# Mutations at a nanobody interface with an Actinomyces DUF192 protein

The target was a DUF192 domain-containing protein from Actinomyces.

Target sequence: MSAQKDGAGNGGSPSVKTPTWAPTGAPPEVLVVDGRVTDVPLWRARKRKERNTGLLGTDGLHGALWIESCNWIHTFGMRYDIDVVYINRRGLVVAVTTAARRRLGAPRFSAHSVIEMEAGHAALAGIREGSTCRATKHD

Starting nanobody sequence: EVQLVESGGGLVQPGRSLTLSCAASGSTFKNPIDGWYRQAPGKQRELVAAIGGDILQYADSVKGRFTISRDNAKNSIYLQMNSLRPEDTALYYCARIDVNSQISGYWGQGTQVTVSS

Predicted structure:
Amino acid sequence: MSAQKDGAGNGGSPSVKTPTWAPTGAPPEVLVVDGRVTDVPLWRARKRKERNTGLLGTDGLHGALWIESCNWIHTFGMRYDIDVVYINRRGLVVAVTTAARRRLGAPRFSAHSVIEMEAGHAALAGIREGSTCRATKHD
Amino acid sequence: EVQLVESGGGLVQPGRSLTLSCAASGSTFKNPIDGWYRQAPGKQRELVAAIGGDILQYADSVKGRFTISRDNAKNSIYLQMNSLRPEDTALYYCARIDVNSQISGYWGQGTQVTVSS
Repeated sequence: MSAQKDGAGNGGSPSVKTPTWAPTGAPPEVLVVDGRVTDVPLWRARKRKERNTGLLGTDGLHGALWIESCNWIHTFGMRYDIDVVYINRRGLVVAVTTAARRRLGAPRFSAHSVIEMEAGHAALAGIREGSTCRATKHD
Repeated sequence: EVQLVESGGGLVQPGRSLTLSCAASGSTFKNPIDGWYRQAPGKQRELVAAIGGDILQYADSVKGRFTISRDNAKNSIYLQMNSLRPEDTALYYCARIDVNSQISGYWGQGTQVTVSS
């Protein structure tokens, strides 16, 4: 029984808490908020397929997903509510919202990217409008 | 590539009605979600109404006055706006999204609605 947990797409029995397009295991980066290195694991969506998929197909997220080249999201197909952190080109947070499932969002044209987290987790990480966010590698 | 073209905007008096239309082309989505957004000068673009699948979503400020509808045979989306108020004055945009892509969406160029005495 103990050997059946390889982590990839195994019948949907275990909940999926990492992006479906990412390798299993912890991502190589963590979130930095206002210069403080956090313990929040951080995935980066850069490729078109990664950015388009986002957190679709997951049951939650143990961390944060940074979606590059994004200023507008929706939650149709999501299984849980999320916080959406809108970030300009310099890493400044220009808006933070909580998006319920099955809703169209509003765009933020001053944003260049977004961070997605489970609802409530942006505040726990200390993220507010006016914060700065960056990524850094584990150490 | 999806193209969306809005029409039906204009200048109307308060209390009157107007119907906006959005013709979609180039779409290959099986089950799109379509929406109407609006943006007044100096304000953020806001969702007015959305339709698709089993959903029907309205902004609180327009509930009971506006109705979104869709004609799949004509690949067209409509916004019936009744009891118009000066605060409904805005550039109105049609949008189409694919539910299989969390960030993909397409905008039209917008049609102006002005509600004034």

All structures and binding outcomes were predicted by computer rather than measured.

## CDR3 along target R51, N52 and H74

The S101T+I103Y variant's predicted affinity fell below that of the starting nanobody, which remained the working design. Binder T101 kept a backbone hydrogen bond to target H74 but lost serine's hydrogen bond to target N52. Binder Y103 still lay against target R51 and C70, exchanging I67 for N52. Either loss could have contributed.

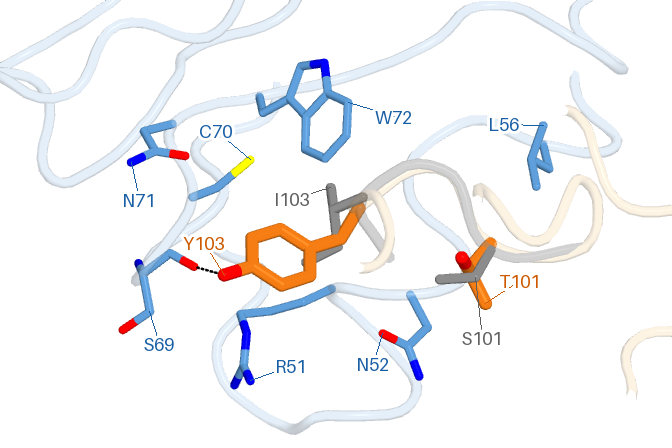
S101T+I103Y near target R51, N52 and C70, with old side chains in gray, new ones in orange and target residues in blue. These views use one predicted model apiece and draw its polar contacts as dashes; the description keeps to bonds found in a majority of the models.

For I97L+I103Y, the computed verdict on binding was unfavorable, and neither mutation was kept. Leucine at binder position 97 touched target W72, H74 and L104, just as isoleucine had. The tyrosine again lacked the contact with target I67, suggesting that a large ring fitted this site poorly, although I103Y was not tested alone.

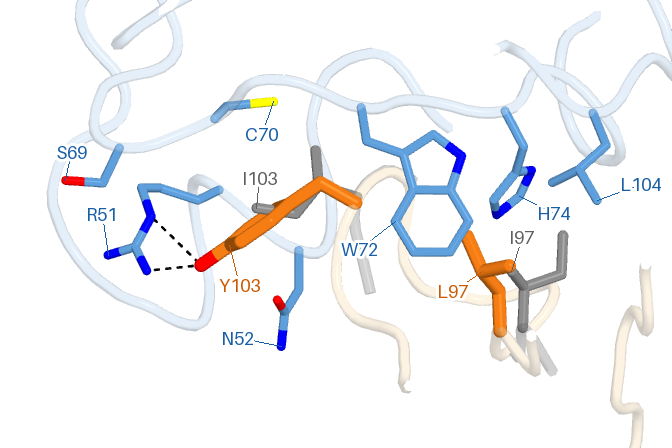
I97L+I103Y with target R51, C70, W72, H74 and L104.

The I97T variant looked like a better binder in the prediction and became the working design. The smaller, polar threonine retained only target H74 from isoleucine's packing against W72, H74 and L104. Binder Q57 gained a hydrogen bond to the target L104 backbone, but that bond had also appeared in both rejected variants, so the contacts did not explain the gain.

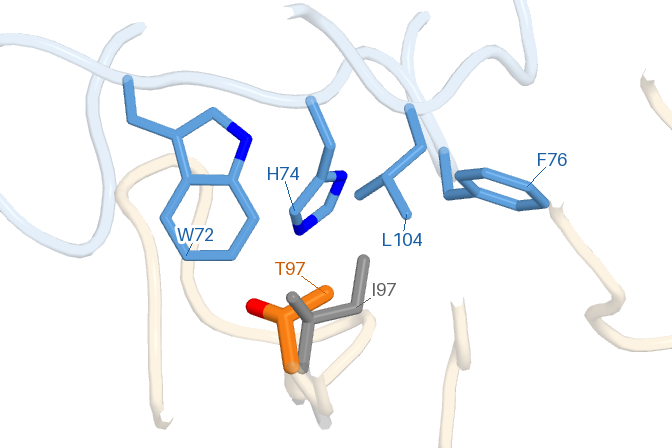
I97T among target W72, H74, F76 and L104.

With N100D+I103T, the modelled interface bound better, and both mutations were carried forward. Binder residue 100 only grazed target N52 and L56 in either form. Binder I103 had rested against target R51, N52 and C70, whereas T103 met R51, I67 and C70 and hydrogen-bonded to the R51 backbone. Binder S101 meanwhile lost its hold on target N52. Threonine's compact, branched shape and hydroxyl plausibly suited this partly polar site, but the trial did not separate the two mutations.

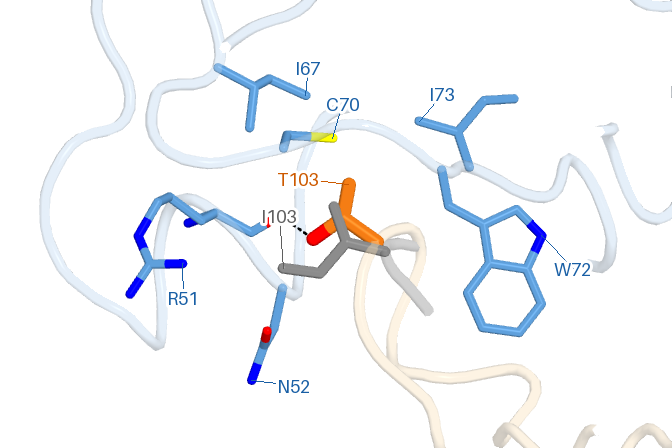
I103T beside target R51, N52, I67 and C70.

The V99L variant's expected affinity decreased, so valine stayed. Binder V99 had only skimmed target L56, H74, F76 and G77, while leucine settled against F76. Added hydrophobic contact often helps, and the contacts gave no clear reason for the decline.

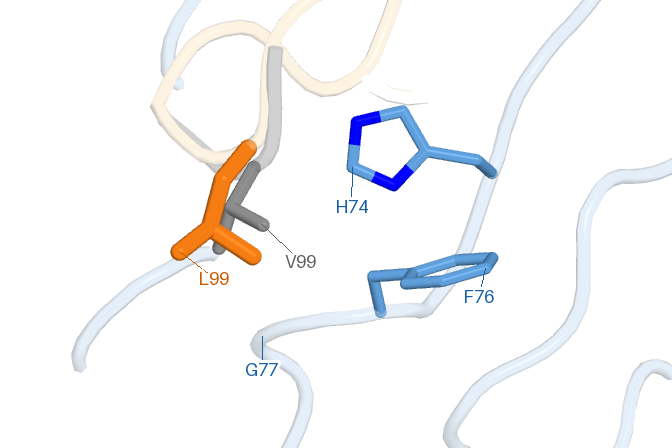
V99L near target H74, F76 and G77.

The predicted verdict on Q102E+T103F was strongly unfavorable. Binder Q102 had hydrogen-bonded to target E116 and to the backbone of target N52, L55 and H74. Glutamate lost the H74 bonds and the packing against target L56, and placed a negative charge beside E116, where repulsion was likely. Binder F103 also gave up the target R51 backbone bond and the I67 contact, so both mutations may have been costly.

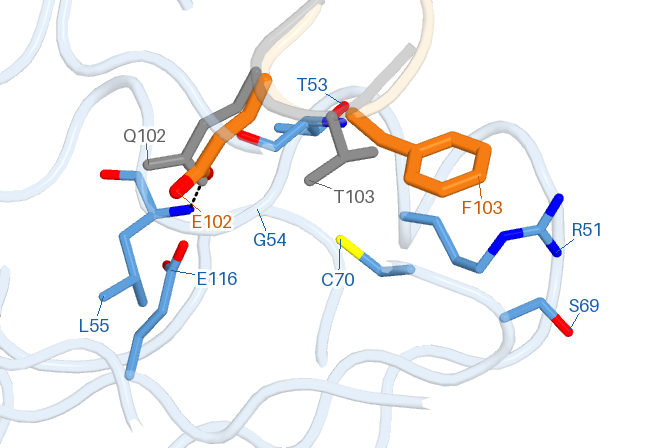
Q102E+T103F with target R51, L55, C70 and E116.

## The surface around target W72 and L104

The T97Y+D98N variant was modelled as a far worse binder than the working design. Binder T97 had only light contact with target H74 and L104 in that design, and tyrosine pressed against both as well as W72. Binder residue 98 kept its backbone hydrogen bond to target H74 while losing its charge. Crowding by the ring or the change in charge could have mattered, but no lost contact accounted for the drop.

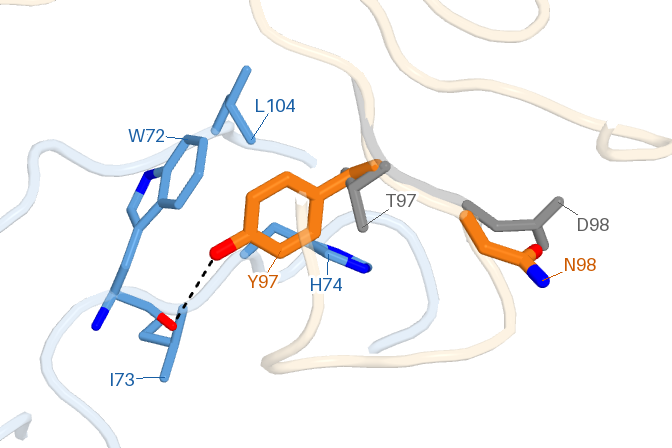
T97Y+D98N beside target W72, H74 and L104.

With Q57L, the interface was predicted to bind worse. Both residues at this CDR2 position lay against target R103, but only glutamine hydrogen-bonded to the target L104 backbone. Binder T103 also lost its packing against target R51. The result suggested that the exposed target backbone favored a polar partner, which leucine's side chain could not provide.

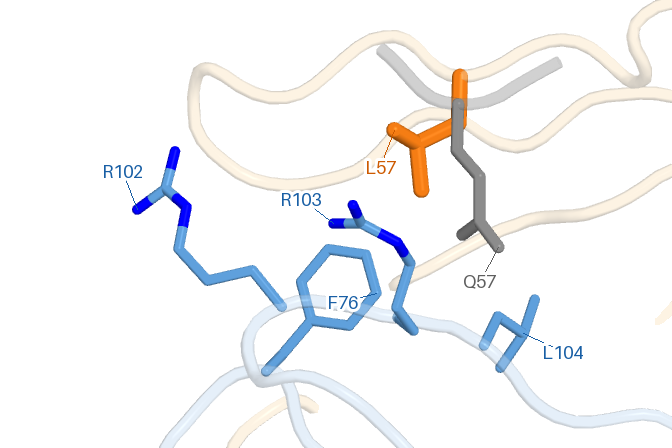
Q57L near target R102, R103 and L104.

The computed affinity of G35F+S101Q dropped sharply. In CDR1, G35 had scarcely reached target L104, whereas phenylalanine packed against W72 and L104. Binder I33 and Y37 both lost contact with target L104, and I33 also with target H74, as though the ring had displaced its neighbors. Binder Q101 added packing against target N52 and preserved the backbone bond to H74; its share in the outcome was unresolved.

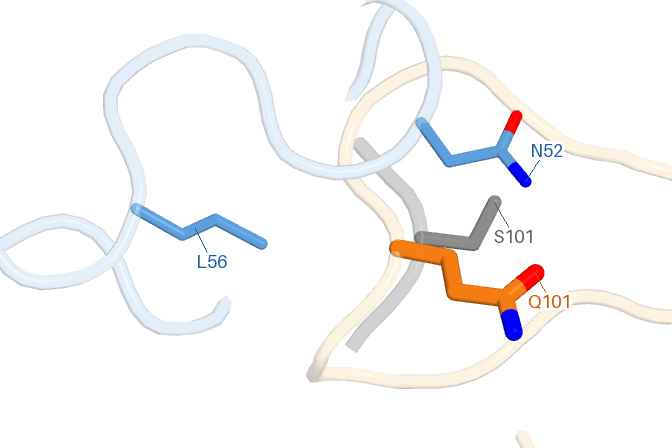
S101Q beside target N52 and L56.

## The site around target R51 and C70

For T97S+T103Y, the modelled verdict on binding was strongly unfavorable. Binder S97 brushed target H74 but lacked threonine's faint contact with L104. Binder Y103 gained packing and a backbone hydrogen bond at target S69, while losing the R51 backbone bond and the I67 contact. As with the earlier aromatic residues here, the ring seemed unable to sit where threonine did.

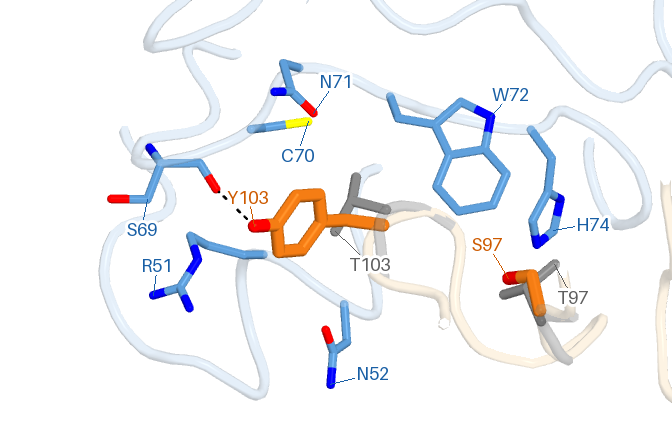
T97S+T103Y with target R51, S69, C70 and H74.

The T103Q+Y106N variant looked like a much weaker binder than the working design in the prediction. Binder Q103 hydrogen-bonded to target N52, but binder S104 lost its own bond to that residue, and threonine's links to target I67 and the R51 backbone disappeared. Binder residue 106 stayed at the fringe of target W72. Polarity alone was apparently insufficient at position 103, though removing Y106 may also have mattered.

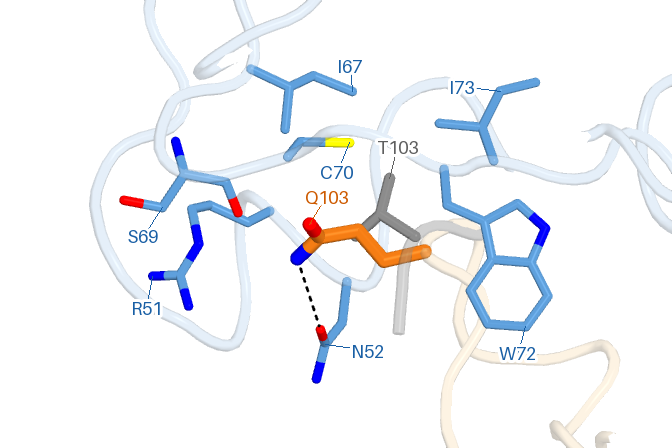
T103Q among target R51, N52, I67 and C70.

## Contacts with target E116, F76 and W72

With G52F+Q102R, the computed interface bound about as well as before, and the working design was unchanged. Binder R102 replaced glutamine's hydrogen bond to target E116 with a salt bridge and added packing against target H74 and M78, but lost the bond to the L55 backbone. In CDR2, F52 packed against target F76, which glycine had hardly reached. The two mutations may each have been neutral or may have offset one another.

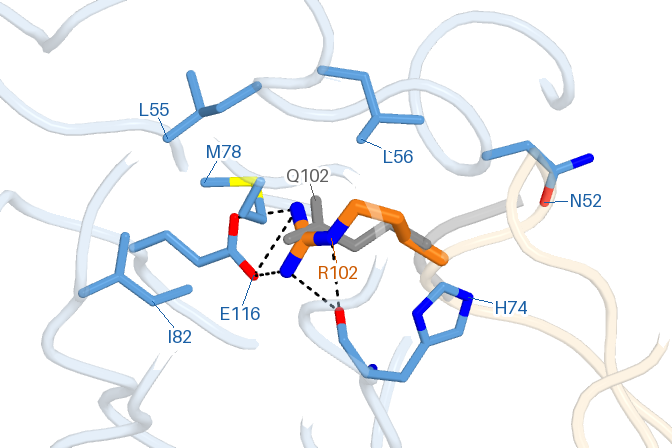
Q102R near target L56, H74, M78 and E116.

The A95G variant's predicted affinity decreased. The methyl group of binder A95 had rested on target W72, and glycine made no lasting target contact. Loss of this small hydrophobic contact, or greater flexibility at the base of CDR3, could explain the result.

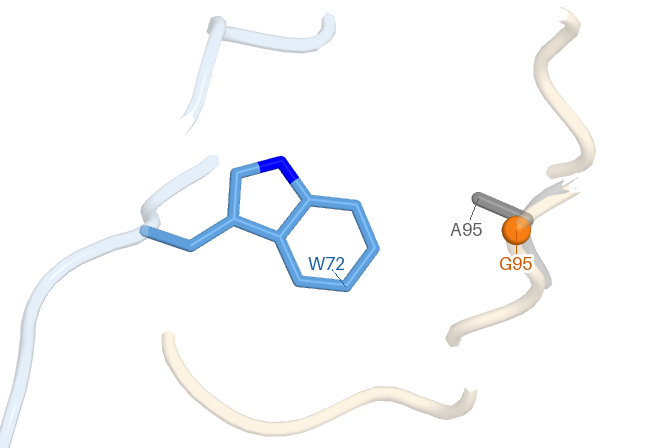
A95G beside target W72.

For G52A+D100N, the expected effect on binding was neutral, and the pair was not adopted. Binder A52 made firmer contact with target F76 than glycine had, while the restored N100, like aspartate, remained marginal to target N52 and L56. This hinted that the charge at position 100 mattered little, unless the alanine masked its effect.

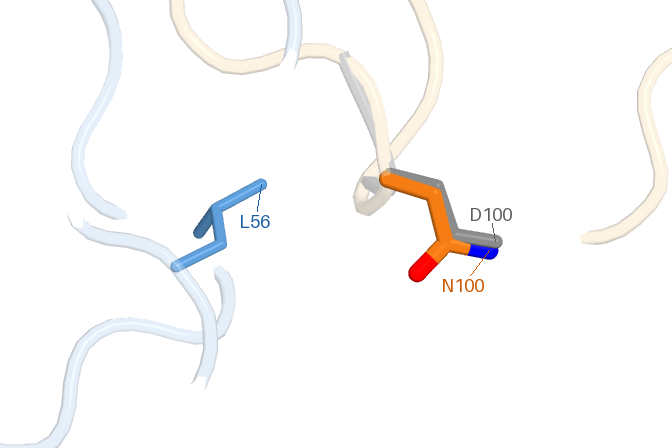
D100N next to target L56.

The Q102R+G105A variant was predicted to be a better binder and became the working design. Arginine again traded glutamine's bond to the target L55 backbone for packing against H74 and M78, and formed the salt bridge with E116. Binder A105 packed against target W72, which glycine had only grazed. Contacts around that ring shifted, with binder T97 gaining packing and binder Y37 and A95 losing it. Since Q102R had been neutral alongside G52F, the gain could have come from the alanine, the arginine or their combination.

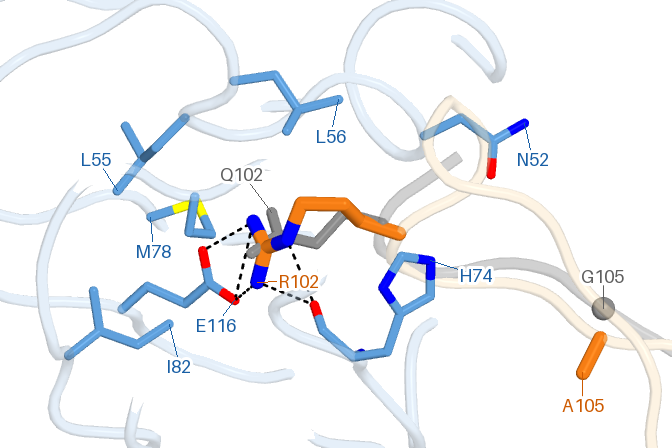
Q102R+G105A with target L56, H74, M78 and E116.

With binder mutation R102A, the modelled interface bound worse, so arginine was retained. Alanine preserved the backbone-to-backbone bonds with target N52 and H74 and the contact with L56. It lost the target E116 salt bridge, the packing against H74 and M78, and a further bond to the H74 backbone. This single mutation indicated that the long, charged side chain contributed beyond the backbone pairing.

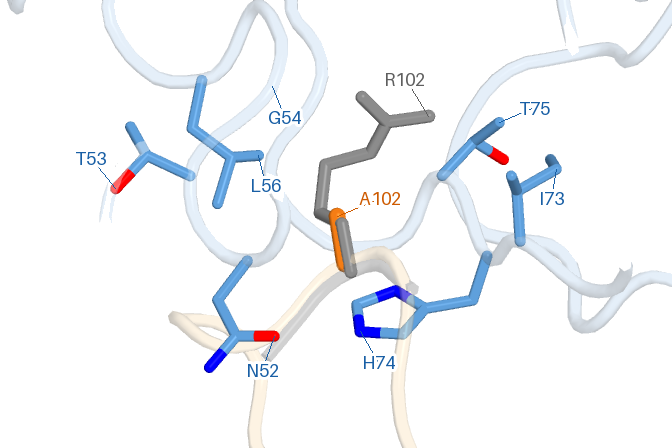
Binder R102A near target N52, L56 and H74.

The computed affinity of the binder's R102E+T103F variant fell steeply. Glutamate kept the backbone pairing but replaced the salt bridge with a like charge next to target E116. Phenylalanine lost threonine's hydrogen bonds to target R51 and N52, along with the I67 contact. The same pair of residues had fared similarly before, consistent with repulsion at one position and excess bulk at the other.

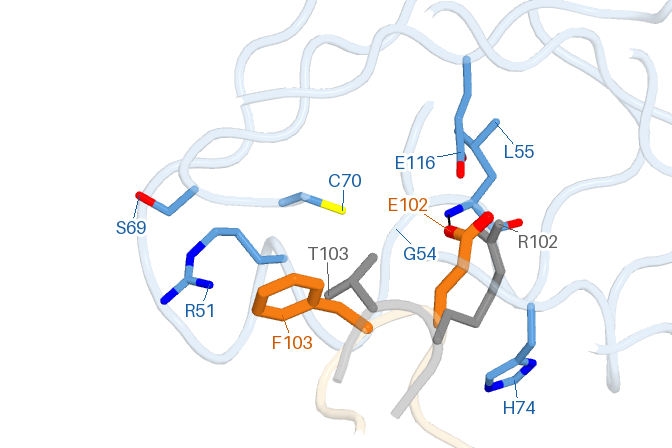
Binder R102E+T103F with target R51, C70, H74 and E116.

## The complete interface

The best design carried I97T+N100D+Q102R+I103T+G105A. It was predicted to bind far better than the starting nanobody, and its interface was modelled with confidence.

Final nanobody sequence: EVQLVESGGGLVQPGRSLTLSCAASGSTFKNPIDGWYRQAPGKQRELVAAIGGDILQYADSVKGRFTISRDNAKNSIYLQMNSLRPEDTALYYCARTDVDSRTSAYWGQGTQVTVSS

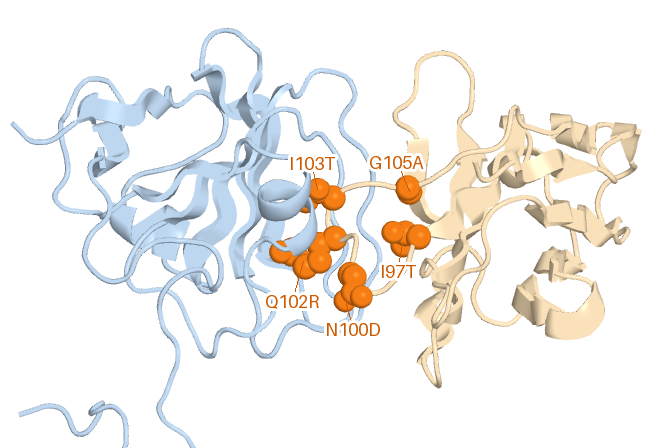
The final complex, with the target in pale blue, the binder in pale orange and side chains that differ from the start as orange spheres.

The predictions favored a CDR3 that paired its backbone with target N52 and H74. Binder position 102 suited a long hydrogen-bond donor, arginine or glutamine, that could reach target E116. Position 103 appeared to suit threonine, which combined contact with target I67 and a bond to the R51 backbone. Near target W72 and H74, the favored binder residues were small: threonine at 97, alanine at 95 and, together with arginine at 102, alanine at 105. Binder Q57 supplied a polar partner for the target L104 backbone. Binder I33, Y37, R45, L47, A50, I55 and W107 covered the hydrophobic surface of target F76, L104, P107 and F109, although none was varied.

The predictions disfavored leucine at binder position 57 or 99, glycine at 95 and alanine at 102. In paired mutations, they also disfavored glutamate at 102, an aromatic residue or glutamine at 103, and large rings at 35 or 97. Overall, they favored complementary charge and compact side chains with well-placed hydrogen bonds over added bulk.